# Nanobody contacts with a STAS-like domain

An arginine on one helix of the target, a STAS-like domain-containing protein from Lactobacillaceae, lay between two loops of the starting nanobody. Nearby were a pair of tyrosines, a nonpolar patch and flanking glutamates. All structures and binding effects described here were computed, and would have to be confirmed by experiment.

Target sequence: MKKIELSFDSSLRGLVGFSYGKENFKEQVENQVNSNFDEEIEIIFPDNITRIASSFTQGFFNKLISTYGYYDVIKHVTVKTQSDGLTRRVFKGLE

Starting nanobody (VHH): QVQLQESGGGLVQPGGSLRLSCAASGRIDSTDLMSWFRQAPGKEREFVAVALSSPRHRFYADSVQGRFTVSRDDAKNTVYLQMNSLKPEDTAVYYCAIRSILGRFSEYDYWGQGTQVTVSS

Computed backbone of the complex, before any changes:
Amino acid sequence: MKKIELSFDSSLRGLVGFSYGKENFKEQVENQVNSNFDEEIEIIFPDNITRIASSFTQGFFNKLISTYGYYDVIKHVTVKTQSDGLTRRVFKGLE
Amino acid sequence: QVQLQESGGGLVQPGGSLRLSCAASGRIDSTDLMSWFRQAPGKEREFVAVALSSPRHRFYADSVQGRFTVSRDDAKNTVYLQMNSLKPEDTAVYYCAIRSILGRFSEYDYWGQGTQVTVSS
Repeated sequence: MKKIELSFDSSLRGLVGFSYGKENFKEQVENQVNSNFDEEIEIIFPDNITRIASSFTQGFFNKLISTYGYYDVIKHVTVKTQSDGLTRRVFKGLE
Repeated sequence: QVQLQESGGGLVQPGGSLRLSCAASGRIDSTDLMSWFRQAPGKEREFVAVALSSPRHRFYADSVQGRFTVSRDDAKNTVYLQMNSLKPEDTAVYYCAIRSILGRFSEYDYWGQGTQVTVSS
């Protein structure tokens, strides 16, 4: 399993916006995902992030979902945030 | 702690139908994955179907696509498997399983005891 630790400004508390989500996937994740998407990855949000809007989540995962399909993303991607509740809300935003 | 209880298995002729149920006792989050697996004699346990929270997120193994339908009733903590057009190759012990969305894909937290489905003339 490959761990991808996301980086954001330490004063930032919330993540909002589809385009912002897409930009962060491209800058922080895309070059670490192999072309076969056969490696499990864990995406780790830093603890200072306490809100992740569904718009951000949808933008962030857009490339993976449009390329591989929702179920294959769920099979290979886990998400860690500062709390189990926030993590569940990330996945709820993709449904 | 969650306990899973399957029901609805039995003997059926090819082309017939069965409906499996799996009731969960204990707390289940709506984001948890409710799945069916099966294991035929001499084979590894294999994925059959999964129901996520949204009705549009139902996924199936290729071997059962178009014949089986998975559904869930979160108010009853129950997952169902409607099996139509059954074939001898569907003979197996069918297991209900629940995985937290927080965990890794291959790490199901809870498993039922299984119910036998036998498809024979």

Residues are numbered sequentially along each chain, without an antibody numbering scheme. Each step mutated the current lead, initially the starting nanobody, and was compared against it.

## Around the target's Arg88 and Ile74

The D32A variant was predicted to bind the target less well and was not kept. In CDR1, the binder's Asp32 had formed a salt bridge with the target's Arg88. Alanine cannot pair with that positive charge, which may have contributed to the decline, although the variant gave no reliable pose to inspect.

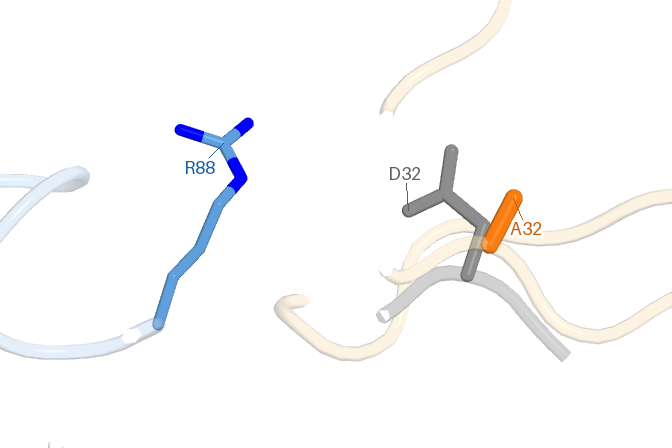
D32A beside the target's Arg88, with the old side chain in gray, the new one in orange and target residues in blue. Each close-up shows one of several predicted models, with close polar atoms joined by dashes; the text goes by what most predictions agree on, which may be fewer bonds.

With L102E in place, predicted binding fell sharply. Leu102 of CDR3 had rested against the target's Asp84, Thr87 and Arg88, and the glutamate variant could not be placed with confidence. The leucine probably suited the carbon-rich parts of these polar side chains, whereas a carboxylate would be costly to bury and could be repelled by Asp84.

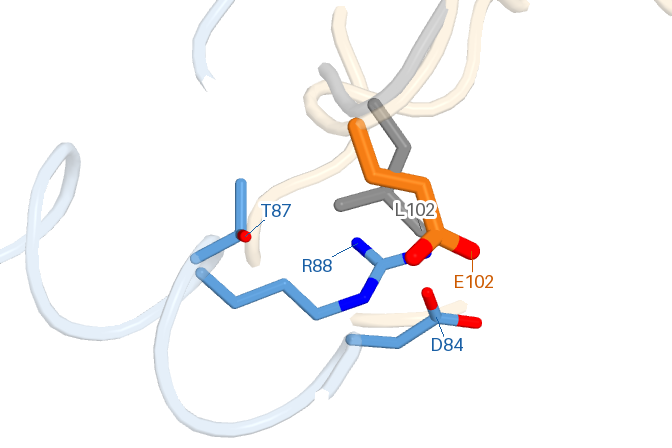
L102E laid onto the earlier design's pose, with the target's Asp84, Thr87 and Arg88.

Following R99M, computed binding was greatly reduced, and the starting design remained the lead. Arg99 of CDR3 had only grazed the target's Ile74, too little contact to explain the loss, and the variant's pose was uncertain. Methionine lacks arginine's charge and hydrogen-bond donors, which may have helped shape the loop.

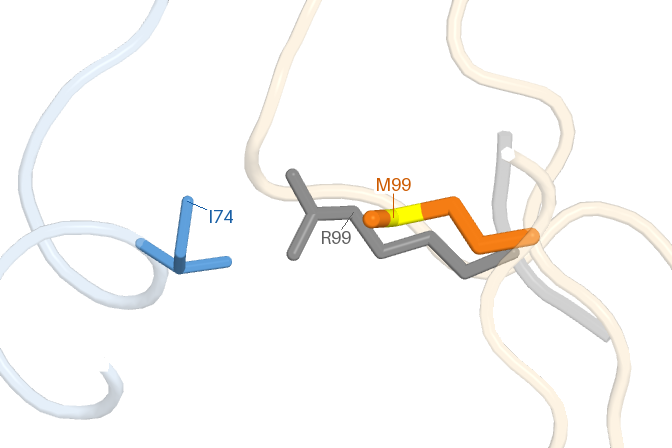
R99M laid onto the earlier design's pose, with the target's Ile74.

## The Tyr70–Tyr71 face of the target

In this binder, R56K+F105N boosted predicted binding, and the double mutant became the current lead. In CDR2, Arg56 had hydrogen-bonded to the backbone of the target's Glu95, which Lys56 only brushed. In CDR3, Phe105 had packed against the target's Tyr71 and Lys75, while Asn105 kept only Lys75. The binder's Leu33 gained contact with the target's Ile74. Removing a bulky ring may have let the surfaces settle together, but this step alone could not separate the two mutations.

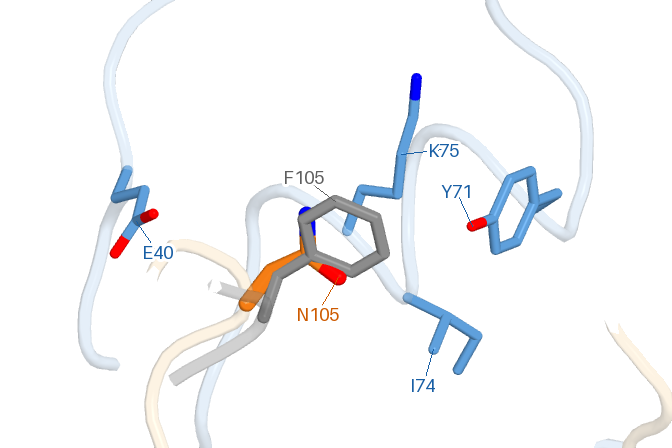
F105N with the target's Glu40, Tyr71, Ile74 and Lys75.

By the model's reckoning, the H57D+F59M variant was a far weaker binder than the current lead. Both CDR2 residues had lain against the target's Tyr70, with His57 also reaching Glu95 and Phe59 reaching Tyr71. No dependable pose emerged. Removing two rings from an aromatic surface and bringing an acid near Glu95 were both plausible causes, and neither was isolated.

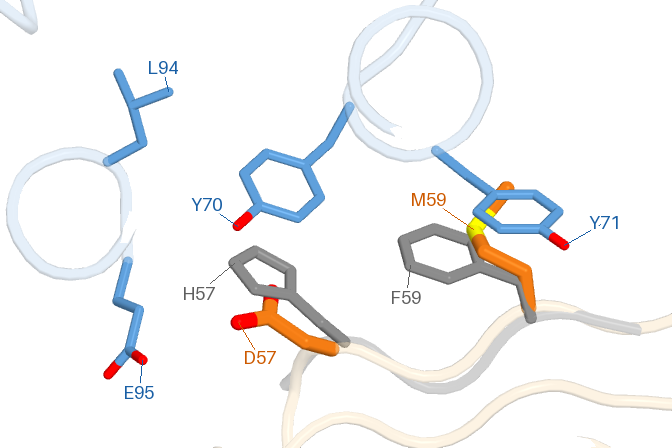
H57D+F59M laid onto the earlier design's pose, with the target's Tyr70, Tyr71, Leu94 and Glu95.

The F59Y variant was predicted to bind better and was carried forward. Phe59 had packed against both target tyrosines, whereas Tyr59 contacted only Tyr71, and the binder's Ser53 lost its hydrogen bond to the target's Glu95. These contacts did not explain the gain. Tyrosine preserves the ring and adds a hydroxyl, which might suit a partly exposed position.

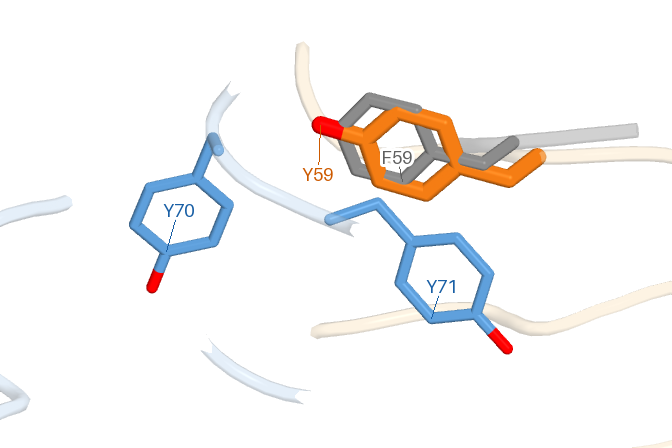
F59Y with the target's Tyr70 and Tyr71.

## CDR3, from the target's Glu40 to Phe91

With R104K in place, modelled binding fell, so arginine was retained. Arg104 had packed against the target's Met1 and Glu40 and formed a salt bridge with the latter. Lys104 instead lay near the like charge of the target's Lys3, and the binder's Asn105 lost contact with the target's Lys75. Positive charge alone appeared insufficient, perhaps because arginine's longer reach and broad guanidinium group fitted Glu40 better.

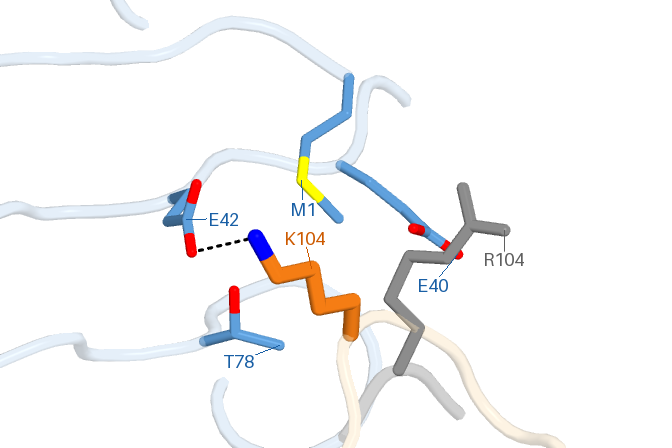
R104K with the target's Met1, Glu40, Glu42 and Thr78.

Following S106G, predicted binding was reduced and the lead was unchanged. The binder's Ser106 had made only marginal contact with the target's Glu40, and glycine made no consistent contact with the target. So small a difference hardly accounted for the result, but glycine's flexibility may have loosened CDR3.

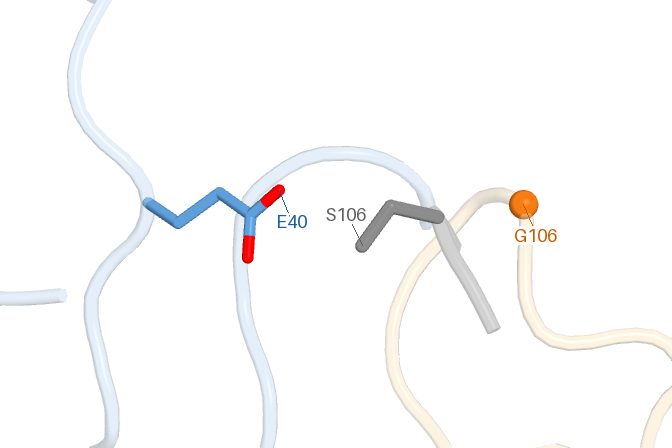
S106G with the target's Glu40.

The pair S100L+I101V greatly reduced computed binding and was discarded. The binder's Ser100 had hydrogen-bonded to the target's Arg88, and Ile101 had packed against the target's Ile74 and Phe91. The variant had no trustworthy pose. Leucine lacks serine's hydroxyl and valine offers less nonpolar surface than isoleucine, so either mutation, or both, could have been responsible.

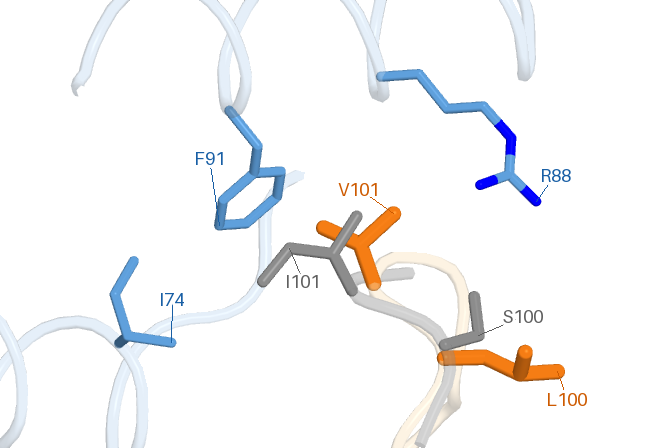
S100L+I101V with the target's Ile74, Arg88 and Phe91.

The model judged the L102Y variant a much weaker binder than the current lead. As with glutamate, a well-defined pose was lacking in place of leucine's fit against the target's Asp84, Thr87 and Arg88. Together, the two results suggested a site suited to a compact aliphatic side chain, with little tolerance for an acid or a large ring.

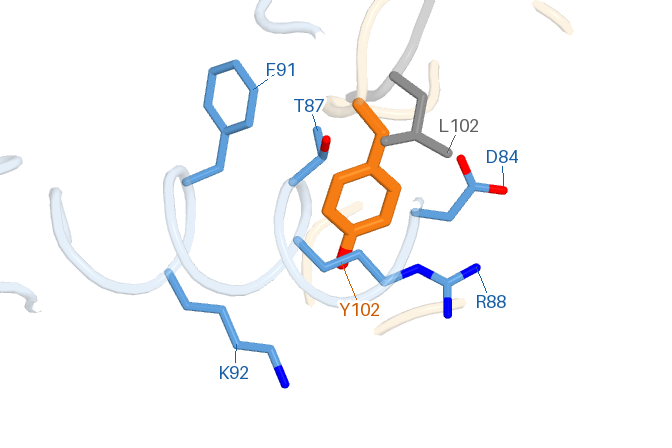
L102Y with the target's Asp84, Thr87, Arg88, Phe91 and Lys92.

## Near the target's Glu95 and Ile74

The S54M variant was expected to bind about as well as the current lead and was not adopted. Ser54 of CDR2 had scarcely reached the target's Glu95. Methionine packed against it, and the binder's Ile101 gained contact with the target's Arg88. Extra nonpolar contact with a charged residue at the end of the chain was apparently worth little.

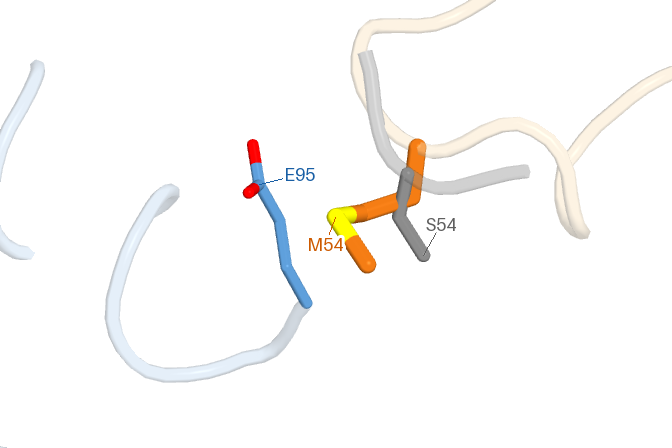
S54M with the target's Glu95.

With H57Y in place, predicted binding dropped, and histidine stayed. In the current lead, His57 packed against the target's Tyr70. Tyr57 kept that contact and added Glu95, but the binder's framework residue Phe47 lost its packing against the target's Tyr71. The larger ring may have gained local contact at the expense of the wider fit.

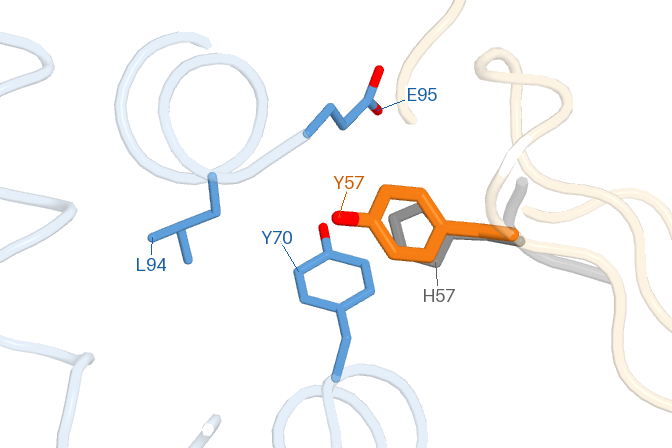
H57Y with the target's Tyr70, Leu94 and Glu95.

Following R99K+I101R, modelled binding was strongly reduced, and neither mutation was kept. The binder's Arg99 had by now been hydrogen-bonding to the backbone of the target's Ile74. Lys99 instead bonded to the Lys75 backbone and formed a salt bridge with Glu40. Arg101 retained isoleucine's packing against the target's Ile74 and Phe91, and added hydrogen bonds to the Ile74 and Val77 backbone.

However, the pose shifted. In CDR1, Asp29 lost its packing against the target's Arg88, and Thr31 lost its hydrogen bond to Arg88 and its packing against Lys92. The new polar contacts seemed not to compensate, though the effect could not be assigned to one mutation.

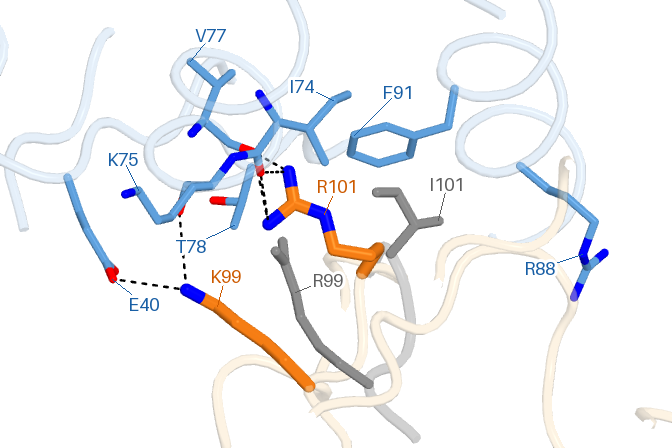
R99K+I101R with the target's Glu40, Ile74, Lys75, Val77, Thr78, Arg88 and Phe91.

In this binder, H57W lowered predicted binding substantially. Like tyrosine, tryptophan contacted the target's Tyr70 and Glu95, where histidine had contacted Tyr70 alone, and the binder's Phe47 again lost Tyr71. This time the binder's Arg104 also lost its packing against the target's Met1 and its salt bridge with Glu40. The trend suggested that increasing bulk at position 57 progressively unseated the nanobody.

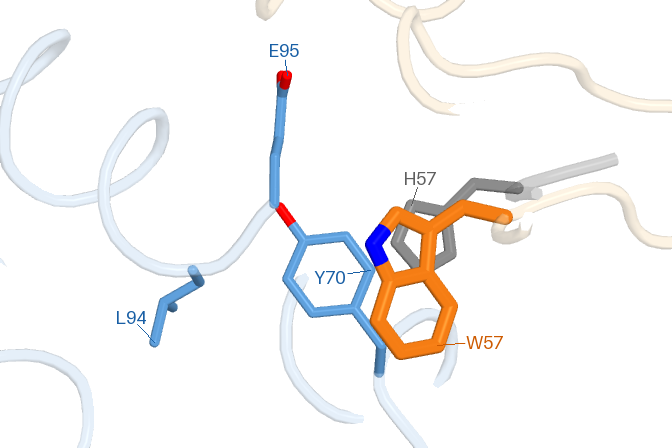
H57W with the target's Tyr70, Leu94 and Glu95.

## Charged contacts across the three loops

By the model's estimate, the R104D variant was a far weaker binder than the current lead, and its pose was unresolved. Aspartate could not reproduce arginine's salt bridge with the target's Glu40 and was probably too short to pack against Met1. Likely repulsion from Glu40 would explain why it fared worse than lysine.

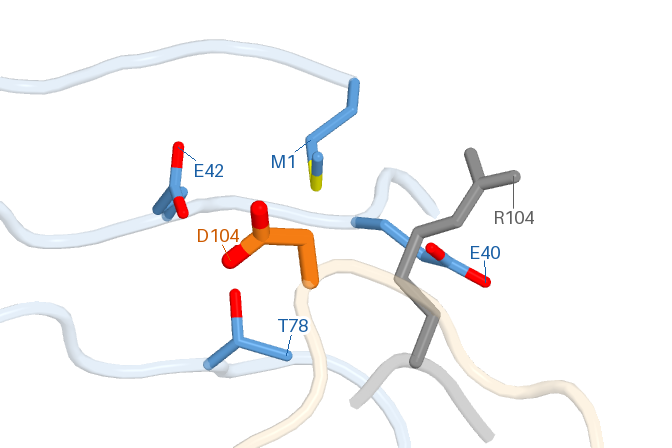
R104D laid onto the earlier design's pose, with the target's Met1, Glu40, Glu42 and Thr78.

The D29W variant was predicted to bind about equally well, and aspartate was kept. Asp29 of CDR1 had both packed against the target's Arg88 and formed a salt bridge with it, while tryptophan only packed. The binder's Asp32 also lost its bridge, and Thr31 exchanged its hydrogen bond to Arg88 for packing against the target's Phe91. Nonpolar contact may have offset these losses, implying that neither salt bridge was indispensable.

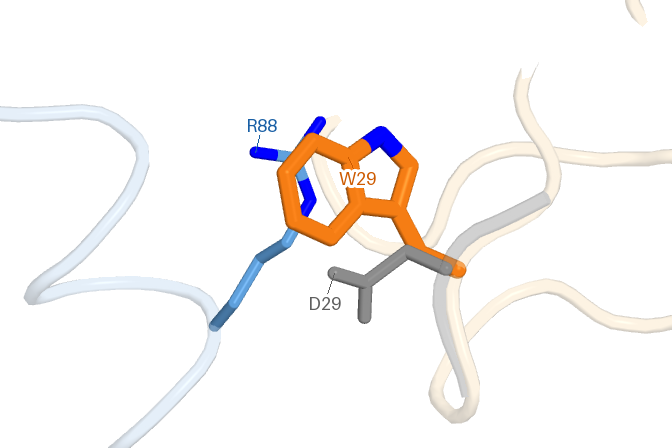
D29W with the target's Arg88.

With S53R in place, predicted binding rose, and this variant became the current lead. Ser53 of CDR2 no longer had a stable target contact. Arginine formed a salt bridge with the target's Glu95 and packed against both Glu95 and Lys92, while the binder's Ser54 also settled against Glu95. These gains apparently outweighed the nearby positive charge of Lys92.

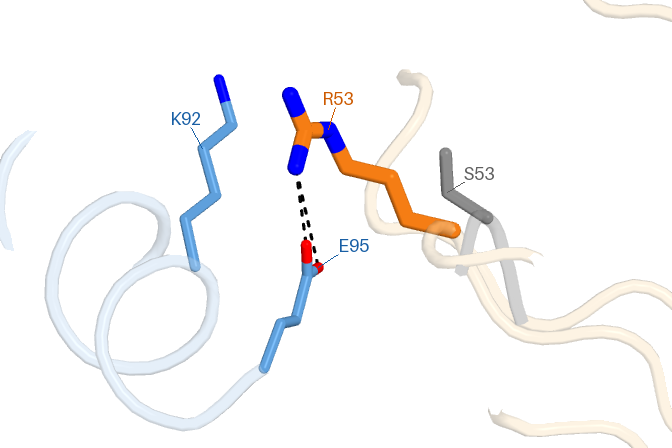
S53R with the target's Lys92 and Glu95.

Following the reversion N105F, computed binding was reduced, so asparagine was retained. Phenylalanine kept the contact with the target's Lys75 and regained Tyr71. However, the binder's Leu33 and Phe47 lost their packing against the target's Ile74 and Tyr71, respectively, and Arg99 lost its bond to the Ile74 backbone. The ring appeared to obstruct closer contacts, supporting a contribution from F105N to the earlier double mutant.

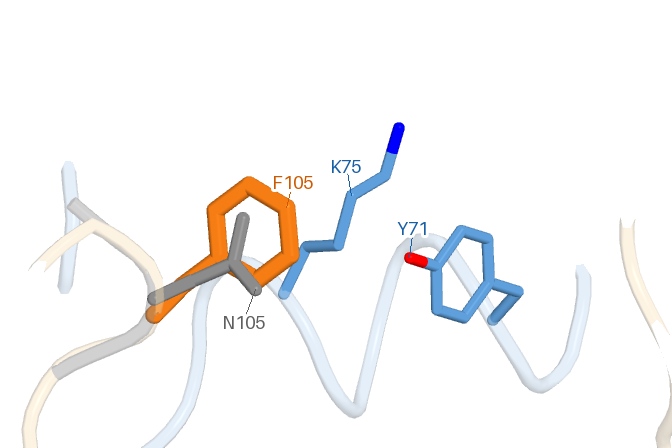
N105F with the target's Tyr71 and Lys75.

## The resulting interface

The best design carried S53R+R56K+F59Y+F105N. It was predicted to bind far better than the starting nanobody, with a confidently modelled interface in which Tyr59 contacted both target tyrosines. R56K was never tested alone.

Final sequence: QVQLQESGGGLVQPGGSLRLSCAASGRIDSTDLMSWFRQAPGKEREFVAVALRSPKHRYYADSVQGRFTVSRDDAKNTVYLQMNSLKPEDTAVYYCAIRSILGRNSEYDYWGQGTQVTVSS

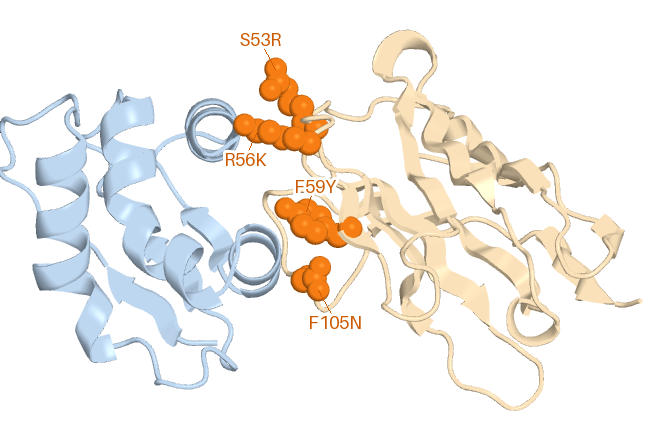
The whole final complex, with the target in pale blue, the binder in pale orange and side chains that differ from the start as orange spheres.

The predictions favored a nonpolar CDR3 center, with Leu102 against the target's Asp84, Thr87 and Arg88, and Ile101, varied only in pairs, against Ile74 and Phe91. They favored arginine at binder positions 53 and 104, facing the target's Glu95 and Glu40, and at 99, beside the Ile74 backbone. Along the target's Tyr70, Tyr71 and Lys75, they preferred a small ring at binder position 57, tyrosine at 59 and a small polar side chain at 105. In CDR1, Asp32 was preferred to alanine opposite the target's Arg88, while binder positions 29 and 54 each tolerated a larger, nonpolar residue.

The predictions disfavored acids at binder positions 102 and 104, lysine at 104, methionine at 99, glycine at 106, and large rings at 57, 102 and 105. Added local contact was no advantage when it came at the cost of the fit elsewhere on the target.